User: What is the target, and where does the binder sit on it?

Advisor: The target is ferredoxin III, a bacterial iron-sulfur protein. The site combines helical R33, F35 and K36, strand residues L45, K65 and M67, and loops, mainly at 29–32 and 56–62.

User: The binder is a 124-residue nanobody, and these are the sequences.

Target: MAEFVTGTTRGGAAWTPKFVESIDQKMCIGCGRCFKVCGRDVLELIGITEDGDIVDAFDDEAEKKVMSVKNAGNCIGCESCGKVCSKNCITHLPQAA

Starting nanobody: QVQLVESGGGSVQAGGSLRLSCAASGSDSRFSYMAWFRQAPGKGREGVAVIDDKGYSVDAVKGRFTISQDNAKNTLYLQMNSLKPEDTAMYYCAADQFYFDEEDYWYEEEYDYWGQGTQVTVSS

This is the structural model for those sequences.
């Protein structure tokens, strides 16, 4: 029995996708490279207030803008977002089968 | 769909002033950065001034140009003073949704949205 969700390449090789799990928002600068490479509506830009509350990225109370997981279910486990992140903020994990 | 449309270009004598405008329109016209770039004939595009959505701004021409914005009209401005013949160029409005490190906001490749440009010609 497979422990994790698996995929098959066009050539028939098995692989184990690693899906976006989390973004380290202390390290994230809100550059959006991950958003631009993904294109599957998985990620979004949000605002964080001085008190740590989540607000709209363009809210006047936002002290910091960071990337966040919006639609995790749209993720295909390609890890492209992790590869473009210069701050190494993104954790990917396989999904239990 | 985002559109940026520049206006206010023209010809002026050295020492004069011009004010450029950039009107942003479209359903998702919220940006972390807006900027003015320019391109002189035979040269690459270079950043001239940058402003973020909190109003912090910087210019690359020793304070001769002032970037500003009117959020109510979704309009970016560039006040150009003490113009020199070397300022002759096509001036472009640029914008991006995302936040960059300070060194990166001078690079044209970081901006996804661009206007078509407005010509500024400064004669001696």
């Amino acid at each position: 029995m497979a422990e994790f969700v698996t995929g098959t390449t066009r050539g028939g090789a098995a692989w184990t996708p690693k899906f976006v799990e989390s973004i380290d928002q202390k390290m994230c600068i809100g550059c959006g490279r991950c958003f631009k490479v993904c294109g599957r509506d998985v990620l979004e830009l949000i605002g964080i207030t001085e008190d740590g509350d989540i607000v709209d990225a363009f809210d006047d109370e936002a002290e910091k803008k960071v990337m966040s997981v919006k639609n995790a279910g749209n993720c295909i486990g390609c890890e492209s977002c992790g590869k473009v992140c210069s701050k190494n903020c993104i954790t990917h994990l396989p999904q239990a089968a | 769909q985002v559109q940026l449309v520049e206006s206010g270009g023209g010809s002026v004598q050295a020492g004069g002033s011009l004010r450029l405008s950039c009107a942003a329109s479209g359903s998702d016209s919220r940006f972390s950065y807006m900027a003015w770039f320019r391109q002189a004939p035979g040269k690459g595009r270079e950043g001239v001034a940058v402003i973020d959505d909190k109003g912090y701004s910087v210019d690359a021409v020793k304070g001769r140009f002032t970037i500003s914005q009117d959020n109510a009209k979704n309009t970016l401005y560039l006040q150009m003073n003490s113009l020199k013949p070397e300022d002759t160029a096509m001036y472009y409005c640029a914008a991006d949704q995302f936040y960059f490190d300070e060194e990166d906001y001078w690079y044209e490749e970081e901006y996804d949205y661009w206007g078509q440009g407005t010509q500024v010609t400064v004669s001696s």

How should I read the outcomes?

Advisor: All structures and binding outcomes here are computed, and none is backed by experiment. Each variant is compared with the parent sequence, the best design so far. Edits are always to the binder, and numbering runs sequentially along each chain, with no antibody scheme.

User: What does Y99N in CDR3 do?

Advisor: Predicted affinity increases. Y99 forms a backbone-to-backbone hydrogen bond with target G30. N99 keeps it, settles against G30 and adds a hydrogen bond to the backbone of target I29, while binder D53 gains contact with target F58. A small amide plausibly suits this loop's exposed backbone. Y99N joins the parent sequence.

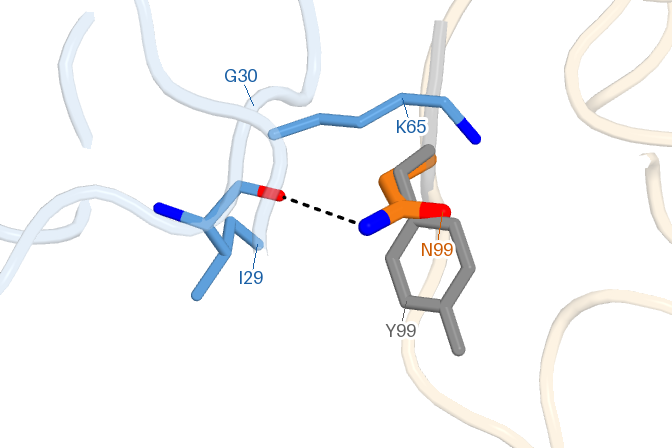
Y99N beside target I29, G30 and K65, with the old side chain gray, the new one orange and target residues blue. The close-ups each come from a single predicted structure, whose polar contacts are dashed; the description keeps to bonds found in a majority of the models.

User: What about F31D in CDR1?

Advisor: This variant is a far poorer predicted binder. F31 only grazes target F58, and with aspartate the complex cannot be placed reliably. So light a contact hardly explains the loss. The ring may support the shape of CDR1, or the new charge may be unwelcome near the target's acidic loop.

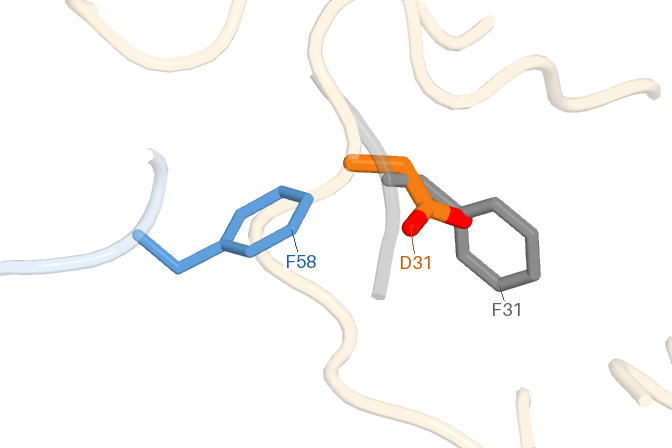
F31D shown with target F58.

User: And R30I, next door?

Advisor: Predicted binding is much weaker. Binder R30 forms a salt bridge with target D56 and lies against F58, whereas the I30 variant has no dependable binding mode. Arginine offers both a positive tip and a long flank for an aromatic ring, and isoleucine lacks the charge and the reach.

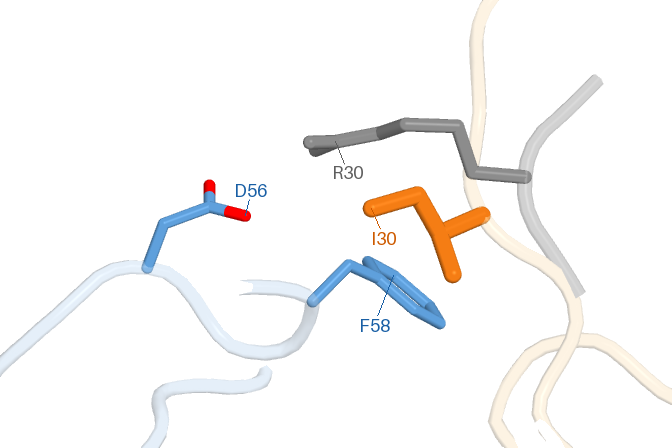
R30I laid onto the parent sequence's pose, with target D56 and F58.

User: How does D112S in CDR3 fare?

Advisor: Predicted affinity is essentially unchanged. The salt bridge from D112 to target K36 gives way to a glancing contact, and binder N99 sits less closely against target G30. The bridge seems dispensable, perhaps because water competes well for these charges. The parent sequence keeps D112.

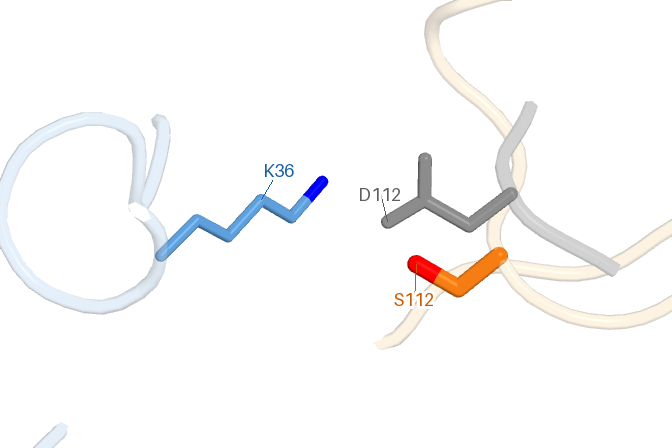
D112S shown with target K36.

User: What happens with F98G, also in CDR3?

Advisor: It is expected to hurt badly. F98 nestles among target C31, G32, F35, K36, L45 and M67, a largely nonpolar surface well suited to a phenyl ring. With glycine, no reliable arrangement emerges. Removing the ring probably leaves that surface uncovered and loosens the loop.

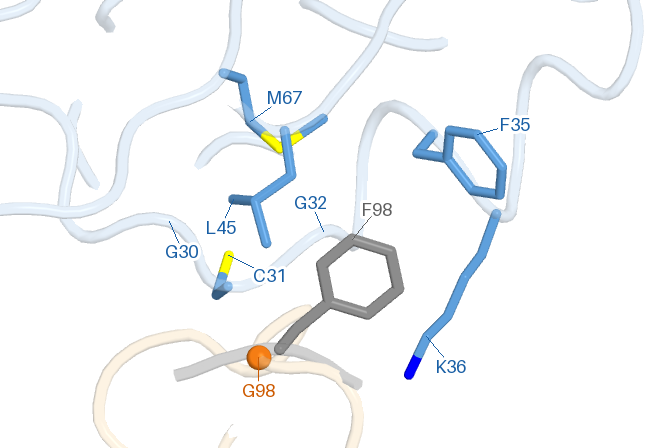
F98G laid onto the parent sequence's pose, with target G30, C31, G32, F35, K36, L45 and M67.

User: What does R30V give?

Advisor: Predicted affinity decreases sharply. In place of arginine's contacts with target D56 and F58, there is no trustworthy placement of the binder. Like isoleucine, valine is short, branched and unable to pair with aspartate.

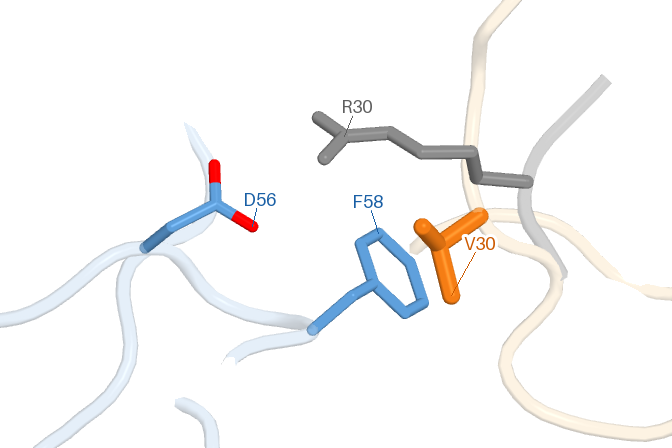
R30V laid onto the parent sequence's pose, with target D56 and F58.

User: And F98Y?

Advisor: Predicted binding is far weaker. Tyrosine still meets target C31, G32, K36, L45 and M67, but contact with F35 goes, as does the close fit of binder N99 against target G30. Those changes look small for such a drop. The added hydroxyl may be hard to accommodate in a snug, nonpolar spot.

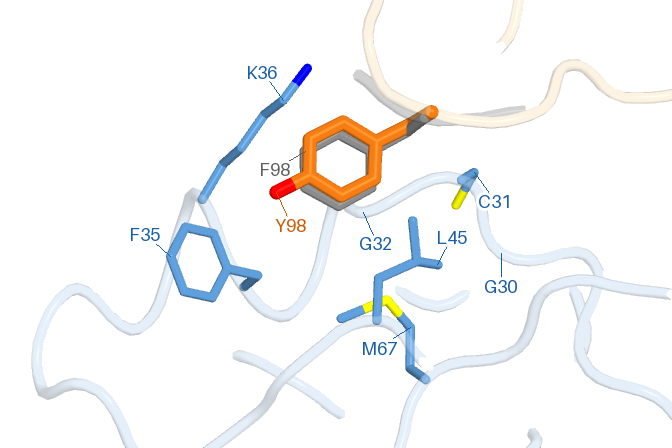
F98Y shown with target G30, C31, G32, F35, K36, L45 and M67.

User: How about R30F?

Advisor: It makes a much poorer predicted binder. Phenylalanine could in principle stack with target F58, as arginine's flank lies against it, but it cannot bridge to D56, and the binder's position becomes uncertain. Nonpolar bulk apparently does not substitute for arginine.

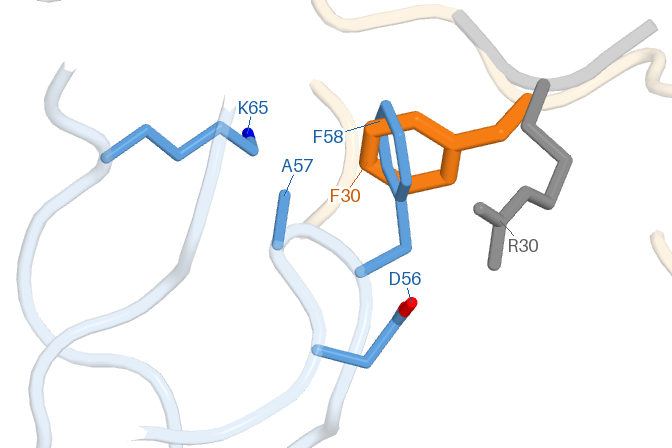
R30F laid onto the parent sequence's pose, with target D56, A57, F58 and K65.

User: What is the outcome for F98Q?

Advisor: Predicted affinity falls steeply. The ring's contacts around target F35, L45 and M67 give way to an unresolved binding mode. Glutamine is flexible and polar, so together with glycine and tyrosine it suggests that this surface needs a large side chain without a polar tip.

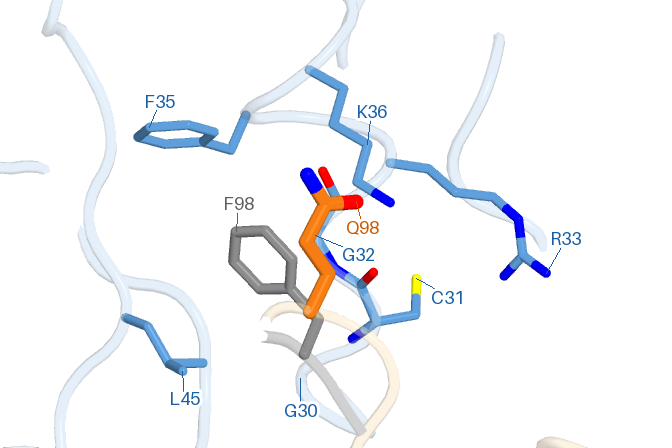
F98Q laid onto the parent sequence's pose, with target G30, C31, G32, R33, F35, K36 and L45.

User: What does D112T do?

Advisor: It is expected neither to help nor to hurt. Threonine replaces the salt bridge to target K36 with a hydrogen bond, and binder N99 again eases away from target G30. As with serine, the negative charge appears optional. The edit is not carried forward.

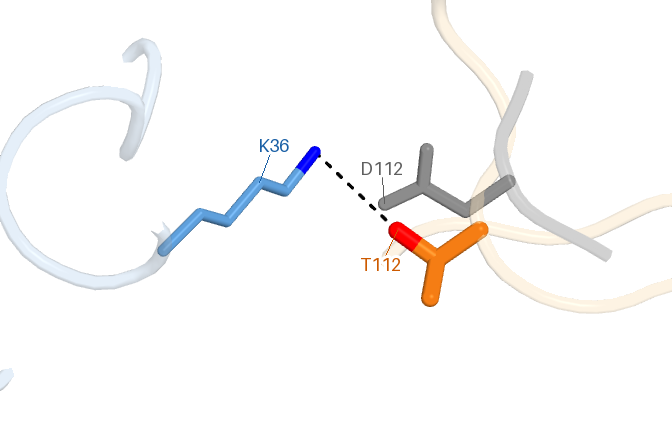
D112T shown with target K36.

User: And S32P in CDR1?

Advisor: Predicted binding weakens greatly. In the parent sequence, S32 only brushes target L45, F58 and K65, yet the proline variant cannot be positioned with confidence. Those faint contacts do not account for it. Proline restricts the backbone and removes both its NH and serine's hydroxyl, which could distort CDR1.

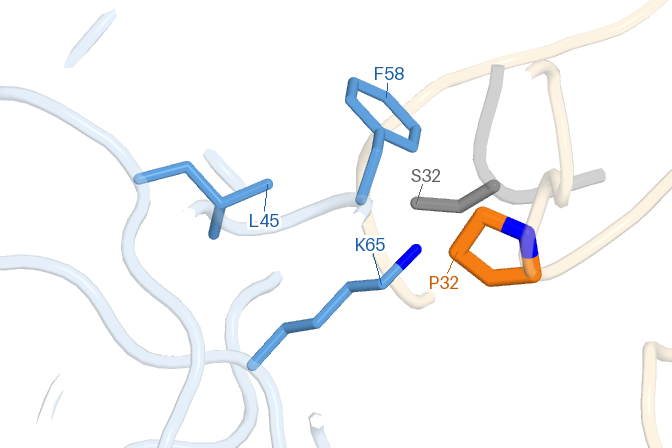
S32P shown with target L45, F58 and K65.

User: What about N99L?

Advisor: Predicted affinity holds about level. Leucine gives up the hydrogen bond to target I29 and the close fit against G30, but keeps the backbone bond to G30 and leans on K65. That new contact may offset the losses, so the I29 bond is evidently not essential. N99 stays.

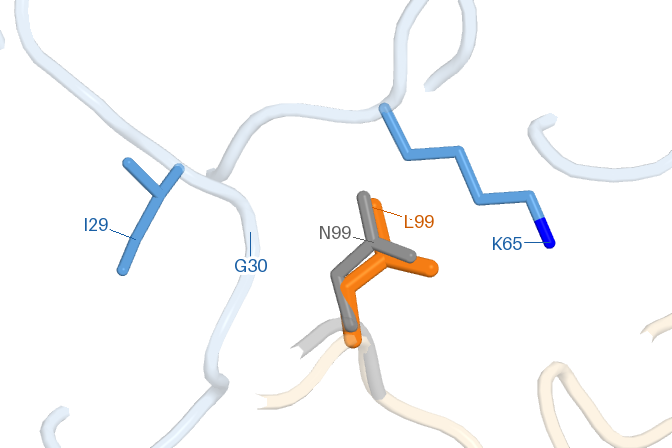
N99L shown with target I29, G30 and K65.

User: How does K54L in CDR2 compare?

Advisor: This edit is expected to hurt severely. K54 hydrogen bonds to the backbone of target D59, D60 and A62, while leucine makes no lasting contact with the target. Lysine's charged amino group suits backbone carbonyls in an acidic loop, and a hydrocarbon side chain has nothing to donate to them.

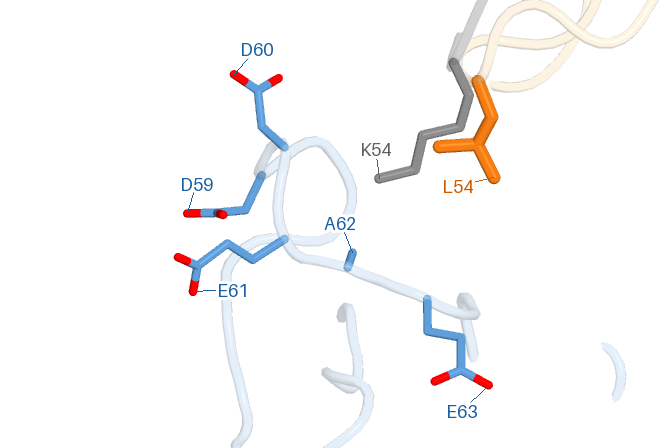
K54L shown with target D59, D60, E61, A62 and E63.

User: What does Y111W in CDR3 bring?

Advisor: Predicted binding is stronger. Neither tyrosine nor tryptophan touches the target consistently here. Elsewhere, binder D53 loses contact with target F58 and binder N99 its close fit against target G30, so the contacts do not explain the gain. The larger ring might brace CDR3 from within the nanobody. The parent sequence now carries Y99N+Y111W.

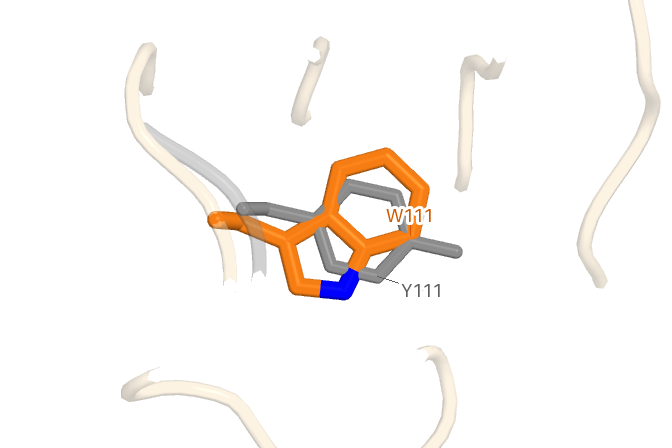
Y111W, with no target residue close enough to be drawn.

User: And D53L in CDR2?

Advisor: Predicted affinity decreases. D53 forms a salt bridge with target K65, whereas leucine merely skims K65 and F58. Neighboring binder K54 also loses its hydrogen bond to the backbone of target D60. Binder E110 gains a salt bridge with target R33, apparently too little to compensate. The aspartate may both hold K65 and help position K54.

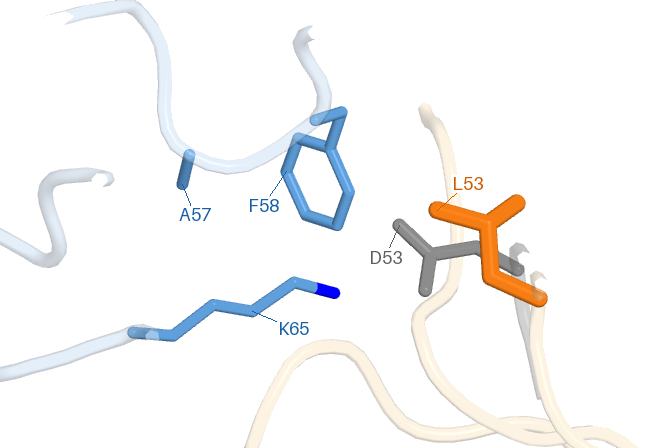
D53L shown with target A57, F58 and K65.

User: What does R30I do in this parent sequence?

Advisor: The variant is a poorer predicted binder, though the drop is smaller than before. This time the complex has a defined arrangement: I30 still rests against target F58, the salt bridge to D56 is gone, and binder E110 pairs with target R33. That points to the charge pair as arginine's advantage. W111 may help the complex withstand its loss.

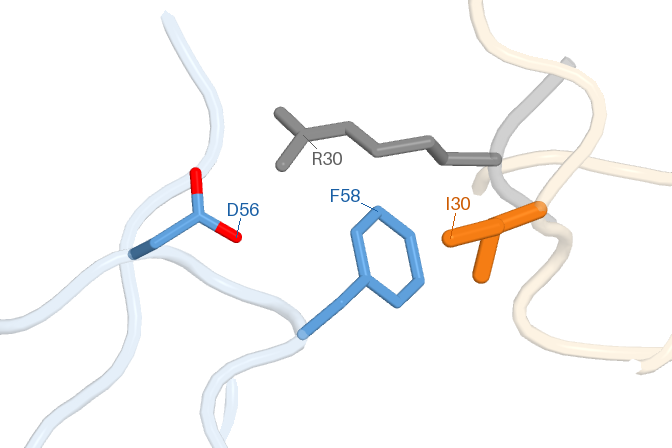
R30I in the W111 background, with target D56 and F58.

User: What about N99Q?

Advisor: Predicted binding stays much the same. Glutamine loses the hydrogen bond to target I29, keeps the backbone bond to G30 and lies against G30 and K65, while binder D53 regains contact with target F58. Every residue tried at 99 makes that backbone bond, which may explain the latitude in side chain. The parent sequence retains N99.

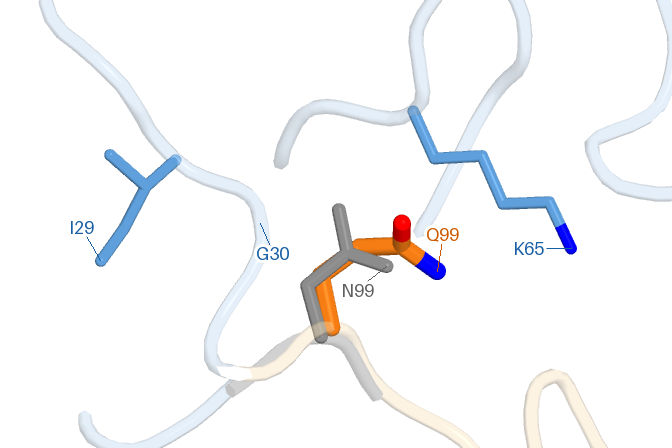
N99Q shown with target I29, G30 and K65.

User: Which design comes out best overall?

Advisor: Y99N+Y111W does. Its predicted binding is far stronger than that of the starting nanobody, although the modelled interface is only moderately confident.

Final nanobody: QVQLVESGGGSVQAGGSLRLSCAASGSDSRFSYMAWFRQAPGKGREGVAVIDDKGYSVDAVKGRFTISQDNAKNTLYLQMNSLKPEDTAMYYCAADQFNFDEEDYWYEEEWDYWGQGTQVTVSS

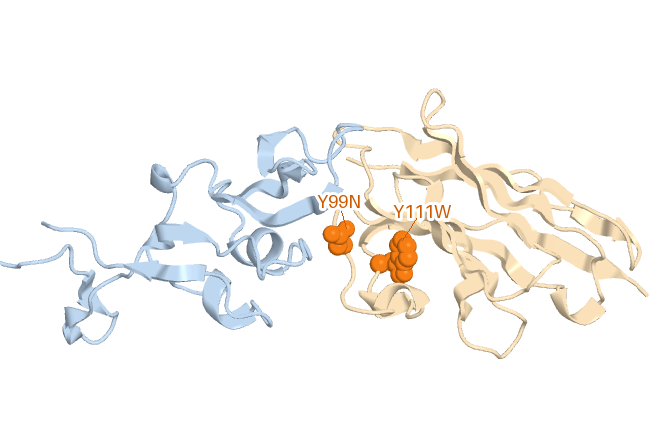
The whole final complex, with the target pale blue, the binder pale orange and side chains that differ from the start as orange spheres.

User: What does this target want from a binder?

Advisor: The predictions favor a nonpolar anchor supported by well-placed charges. Binder position 98 needs phenylalanine, among the residues tried, to cover the surface around target F35, L45 and M67. Binder R30 supplies a long cation for target D56 and F58, binder K54 a charged donor for the backbone of target D59, D60 and A62, and binder D53 an acid for target K65.

At binder position 99, asparagine is favored over tyrosine, with leucine and glutamine comparable to asparagine, all keeping the backbone bond to target G30. Tryptophan is favored at 111 despite making no steady contact, and 112 accepts aspartate, serine or threonine. The predictions argue against shrinking the ring at 98 or making it polar, putting nonpolar residues at 30, 53 or 54, and introducing aspartate at 31 or proline at 32, where even lightly engaged residues seem to matter.